User: The target is a transcriptional regulator from Serratia.

Target sequence: MKALIGVMPEELIRKRILAIAKGEYQPQEREPKVWFTSMIALAQVLSNENIALLRLIDTARPETISQLAELSGRQVSNLSTTLKTLSGHGLVALEKQGRSVKPRALFTDFEIIVDQKLNARFSAA

Starting nanobody: QVQLVESGGGSVQAGGSLRLSCAASGTTDIINTMGWFRQAPGKEREGVAALYLKFDVPYYADSVKGRFTVSLDNAKNTVYLQMNSLKPEDTALYYCAATSNLFSLSLRPEDYHYWGQGTQVTVSA

A model of the two together, with the target as the first chain:
Amino acid sequence: MKALIGVMPEELIRKRILAIAKGEYQPQEREPKVWFTSMIALAQVLSNENIALLRLIDTARPETISQLAELSGRQVSNLSTTLKTLSGHGLVALEKQGRSVKPRALFTDFEIIVDQKLNARFSAA
Amino acid sequence: QVQLVESGGGSVQAGGSLRLSCAASGTTDIINTMGWFRQAPGKEREGVAALYLKFDVPYYADSVKGRFTVSLDNAKNTVYLQMNSLKPEDTALYYCAATSNLFSLSLRPEDYHYWGQGTQVTVSA
Repeated sequence: MKALIGVMPEELIRKRILAIAKGEYQPQEREPKVWFTSMIALAQVLSNENIALLRLIDTARPETISQLAELSGRQVSNLSTTLKTLSGHGLVALEKQGRSVKPRALFTDFEIIVDQKLNARFSAA
Repeated sequence: QVQLVESGGGSVQAGGSLRLSCAASGTTDIINTMGWFRQAPGKEREGVAALYLKFDVPYYADSVKGRFTVSLDNAKNTVYLQMNSLKPEDTALYYCAATSNLFSLSLRPEDYHYWGQGTQVTVSA
């Protein structure tokens, strides 16, 4: 599943959210659904290693974080931190299954858009 | 590892009011938007209201605008839906939902990753 990723400063994201709430803007289907506040923030989260992790989760479908740690060769504590970060960006869902947590990759492929026209739309407001 | 529990449903005569509550627990710091959805018998689940938590920005379906108010109690990790001027067509099972998507202020069920079990609201003529 492919994510369309946008980059927009936090103050513009706030203006976009307000415009949606006021009915002044409706997101289009091809508009990004995952956002980062900067290219640096994006690069820190969507490293090659983390993209490979998302694809591993999608293909191997581990039942627990411990199973994913075995499959990925990462320490459980490091993996838990990474999964929380990915989940906060809408890239992973963490699903409770009894006493354990099952990770689910929401996206495995990415298209990154830095769209000056879209950002400019909210800068004048 | 996000759990949502709704409460406050019940029966009321047309013109009456109810307040629904949704208590979030678990790793709630990853939640960016909470939404209220409803499903009447034989119908599709539809969005009612959403709240972007960080900026406290609400968004409403046209059918409830002016009658329903969504709000947040940050101290209790609880989102409320105040429903005023209730009509028989508001009768439905009401669900709380949440998403970690950074830009999501949406009434589409597919944009939400965490769901409660629902609370029944019945409005008699």

Model: All structures and outcomes here are computed predictions, not laboratory measurements.

User: Numbering each chain sequentially, is the binder mutant with Y to V at position 59 going to bind worse?

Model: Yes, it is predicted to bind worse. In CDR2, Y59 rests against the target's I20 and A21. Valine may be too short to cover them, though the mutant's placement is uncertain. The starting design remains the template.

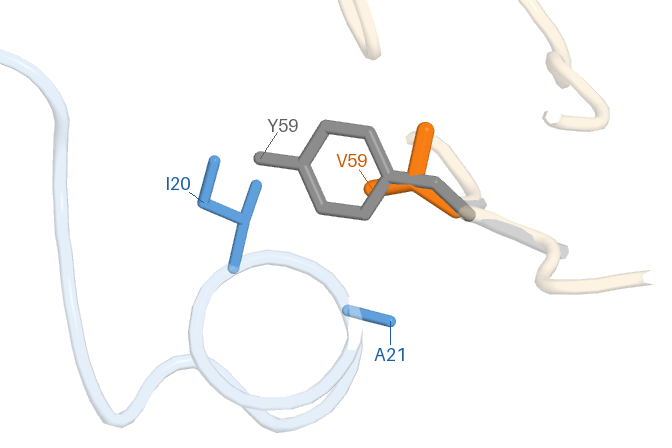
Y to V at position 59 near target I20 and A21, with the old side chain gray, the new one orange and target residues blue. In every panel, a dashed line is a polar contact in that particular model; the text follows the consensus of the predictions, so the two can differ.

User: What is the expected effect of D to W at position 111?

Model: Essentially none is expected. This CDR3 substitution trades a salt bridge with target K33 for packing against it. Binder R108 also stops sitting near that like-charged lysine, which may offset the loss.

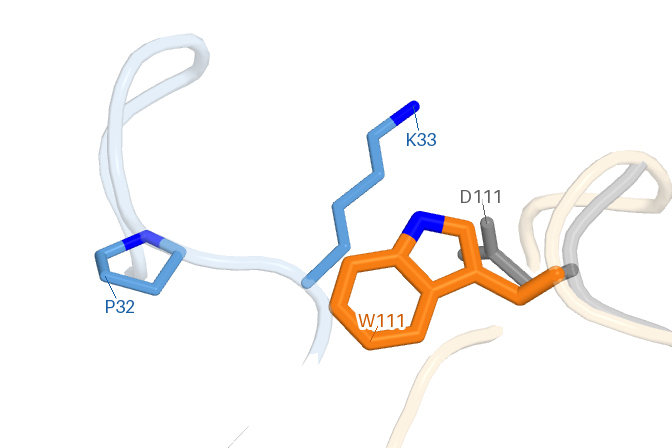
D to W at position 111, near target P32 and K33.

User: Is Y to F at position 59, with S to A at position 100, an improvement over the template?

Model: No, it is predicted to be on par. F59 keeps contact with target A21 but not I20, while A100 in CDR3 gives up serine's hydrogen bond to the target's S87 backbone. Neither hydroxyl seems essential.

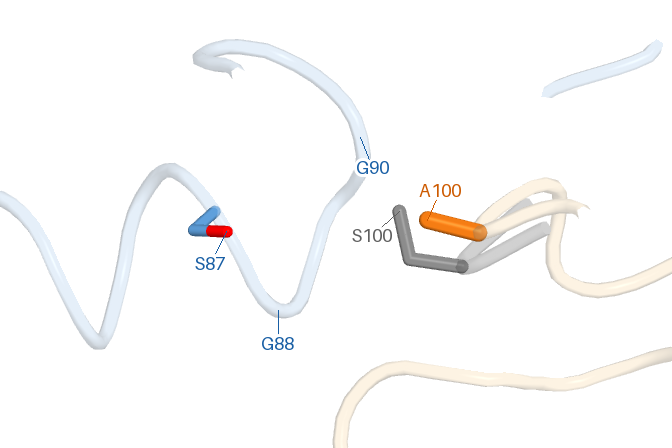
S to A at position 100, near target S87, G88 and G90.

User: How would binding shift with V to D at position 57?

Model: It is predicted to weaken greatly. V57 in CDR2 lies against target I17 and L18. The mutant has no reliable modelled placement, but burying a charge on that hydrophobic patch is probably costly.

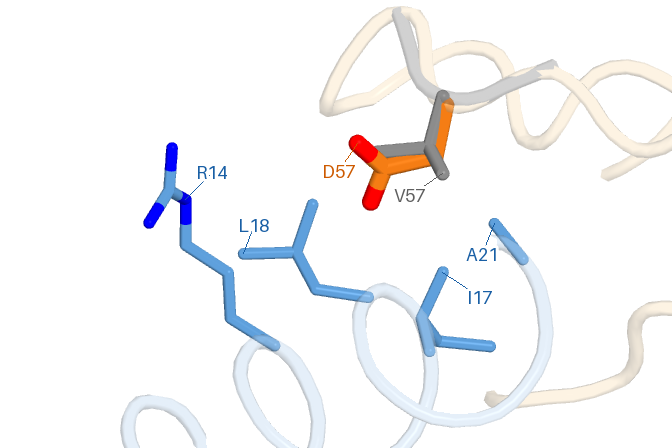
V to D at position 57, overlaid on the template's pose near target R14, I17, L18 and A21.

User: Classify binding after L to F at position 102 as increased, decreased or unchanged.

Model: Unchanged, as modelled. L102 in CDR3 packs against target W35, whereas phenylalanine only grazes W35 and G88. Binder Q1 also loses its backbone hydrogen bond with target L94, apparently at little cost.

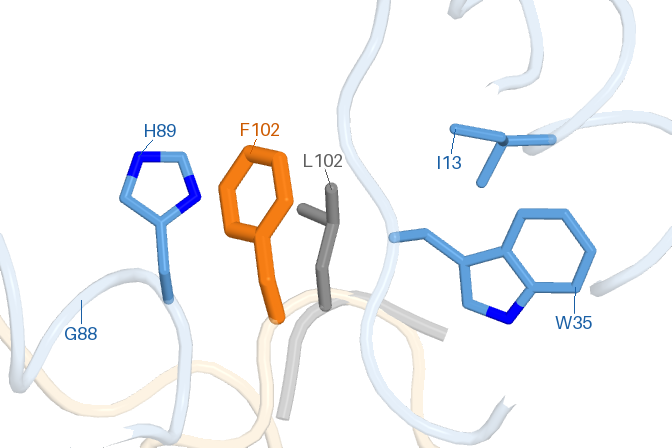
L to F at position 102, near target I13, W35, G88 and H89.

User: Will L to P at position 102, with F to Y at position 103, make binding worse?

Model: No, predicted binding is better, and this becomes the template. Position 102 shifts from target W35 to H89. Where F103 meets target R16 and W35, Y103 spreads across E10, I13, I17, W35 and T37. That broader packing may help, but neither substitution can be credited alone.

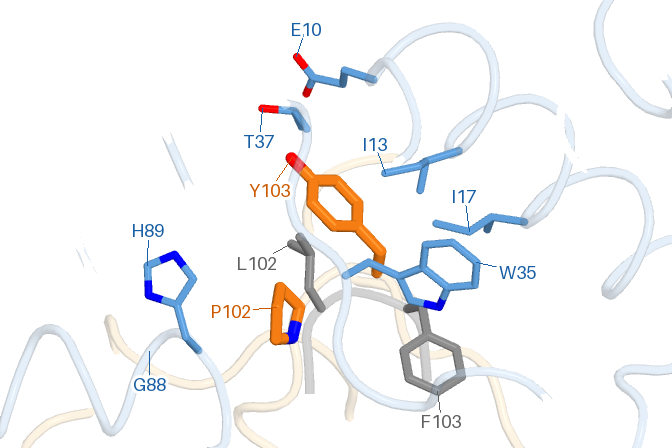
L to P at position 102 and F to Y at position 103, near target E10, I13, I17, W35, T37 and H89.

User: What should I expect from F to Y at position 55, with Y to H at position 114?

Model: They are expected to diminish binding. Y55 in CDR2 still meets target R14 and I17 and adds a hydrogen bond to E10. However, H114 in CDR3 loses tyrosine's hydrogen bond to the target's L94 backbone, and binder I30 leaves target G88. Either substitution could be responsible.

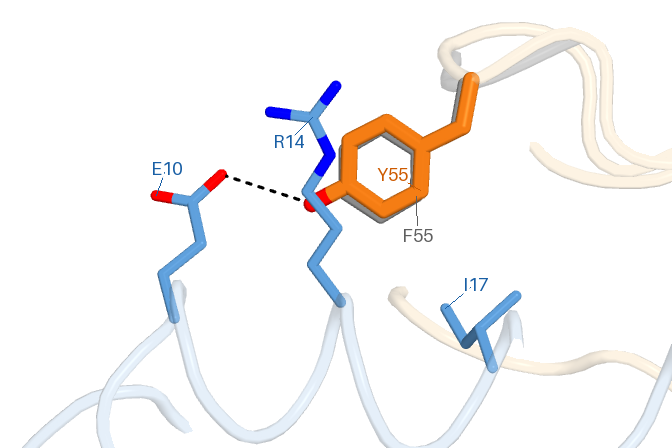
F to Y at position 55, near target E10, R14 and I17.

User: Does D to M at position 29 improve on the template?

Model: No, it is a predicted step backward. D29 in CDR1 forms a salt bridge with target K84. Neutral methionine finds no lasting contact, and binder I30 also loses K84, suggesting that the charge anchors this loop.

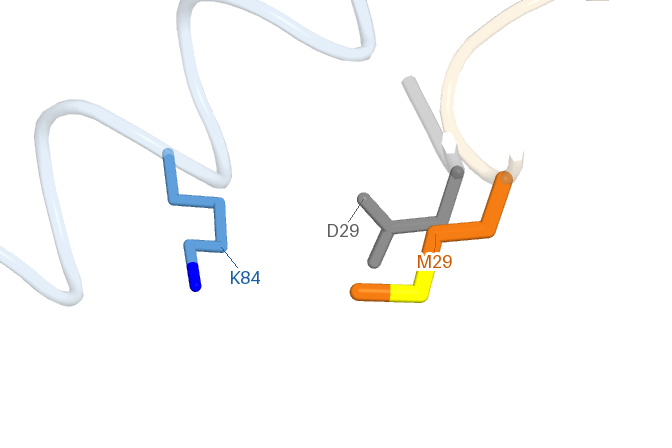
D to M at position 29, near target K84.

User: How would binding respond to D to E at position 29?

Model: It is not expected to shift. Glutamate preserves the salt bridge with target K84 and also packs against it, so charge seems to matter more than length. The template keeps D29.

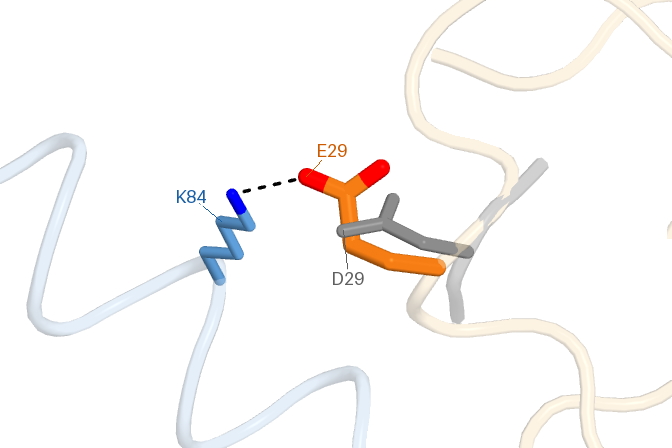
D to E at position 29, near target K84.

User: Is binding increased, decreased or unchanged by S to V at position 100?

Model: Decreased, in the prediction. Valine loses the hydrogen bond to target S87 and only brushes S87, G90 and L106. Binder Q1 gains target E95, but binder I30 loses K84 and G88. Since the alanine mutant tolerates losing that bond, valine's branching beside the backbone may be the problem.

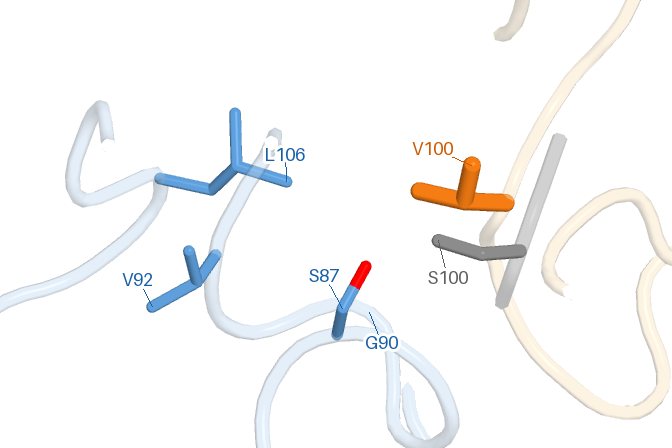
S to V at position 100, near target S87, G90, V92 and L106.

User: Is the mutant with N to L at position 101 going to bind worse?

Model: No, it is predicted to bind better and becomes the template. Both CDR3 side chains touch the target lightly: asparagine at K33, H89 and G90, leucine at K33, V34, G90 and F107. Elsewhere, binder S100 gains a backbone hydrogen bond with target G90, while binder P102 and Q3 meet W35 and K96, respectively. Leucine may help seat the loop.

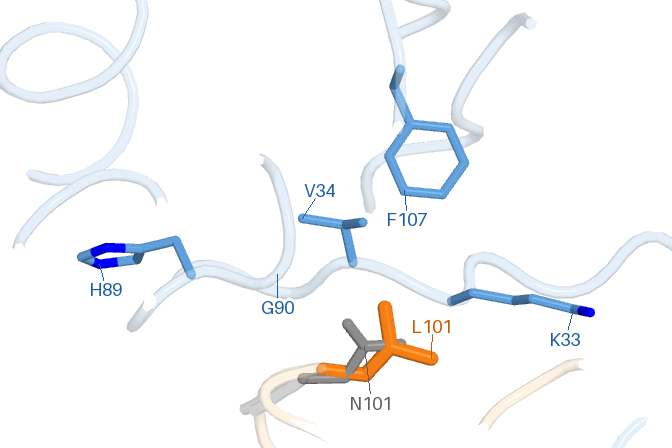
N to L at position 101, near target K33, V34, H89, G90 and F107.

User: What is the expected effect of P to M at position 102?

Model: It is expected to diminish binding. Proline nestles against target V34, W35 and H89, while methionine retains only H89. Binder L105 also loses target I20. The compact, rigid ring may hold the loop in a closer fit.

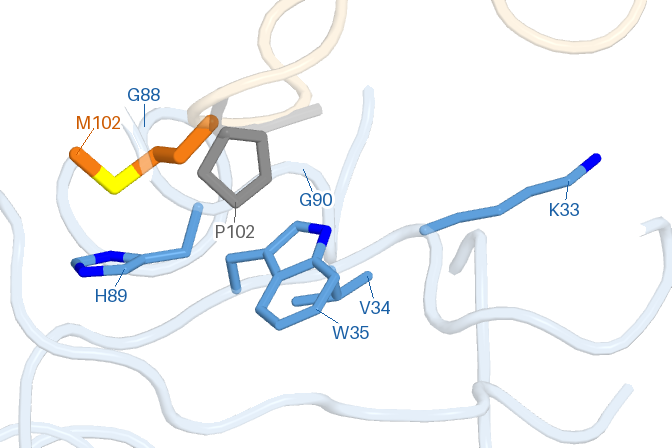
P to M at position 102, near target V34, W35 and H89.

User: Is S to L at position 100 an improvement over the template?

Model: Yes, a predicted improvement, and it is carried forward. Leucine drops the hydrogen bond to target S87, keeps the backbone bond with G90 and reaches A93. Binder Q1 and Q3 lose target V101 and K96, respectively. Leucine branches farther out than valine, which may allow packing that valine and alanine cannot supply, although the template now also carries L101.

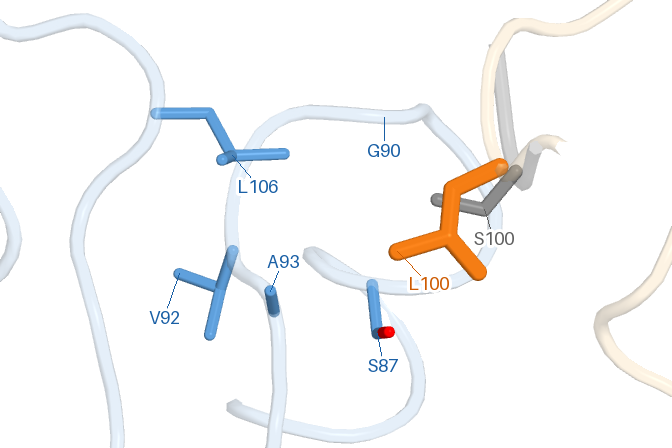
S to L at position 100, near target S87, G90 and A93.

User: How would binding shift with T to S at position 99?

Model: It is predicted to strengthen, making this the template. Neither CDR3 residue holds a target contact, so the effect looks indirect. Binder P102 trades packing against target W35 for a backbone hydrogen bond with it, binder Y103 loses I17 but hydrogen-bonds to E10, and binder I30 reaches S87.

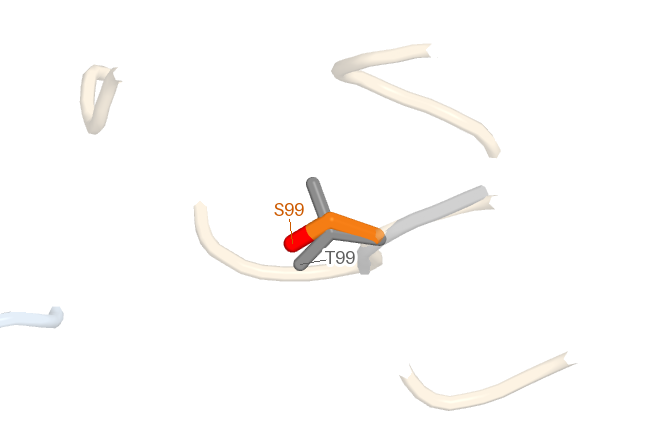
T to S at position 99, with no target residue close enough to show.

User: How would you classify L to A at position 101, with P to L at position 102?

Model: Predicted binding is decreased. L101 packs against target K33, whereas alanine only skims K33 and G90. L102 keeps target H89 and the backbone bond with W35, but loses V34. The two effects cannot be separated.

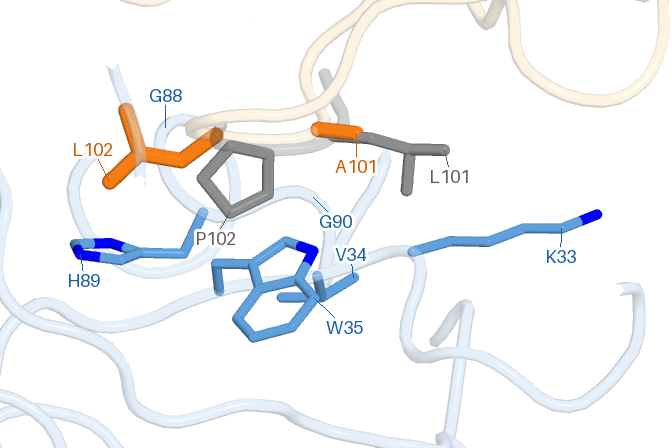
L to A at position 101 and P to L at position 102, near target K33, V34, W35 and H89.

User: Which design is best overall, and what does this target want from a binder?

Model: The best carries S99, L100, L101, P102 and Y103, and is predicted to bind far better than the starting nanobody.

Its sequence: QVQLVESGGGSVQAGGSLRLSCAASGTTDIINTMGWFRQAPGKEREGVAALYLKFDVPYYADSVKGRFTVSLDNAKNTVYLQMNSLKPEDTALYYCAASLLPYSLSLRPEDYHYWGQGTQVTVSA

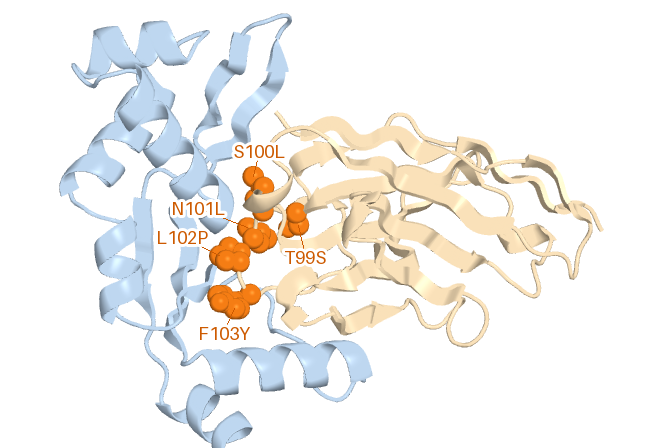
The final complex, with the target pale blue, the binder pale orange and side chains that differ from the start as orange spheres.

The predictions favor hydrophobic cover for the target helix bearing I17, L18, I20 and A21, supplied by binder Y52, F55, V57, L105 and an aromatic ring at 59. They also favor an acidic residue at binder position 29, facing target K84.

In CDR3, they favor leucines at 100 and 101 against target A93 and K33, then proline and tyrosine around W35, with backbone hydrogen bonds to target G90 and W35. Serine at 99 appears to support this fit, and binder Y114 adds a hydrogen bond to target L94.

They disfavor aspartate at binder position 57 most strongly, along with valine at 59 or 100 and methionine at 29 or 102. The pairs Y55 with H114 and A101 with L102 are also predicted to weaken binding.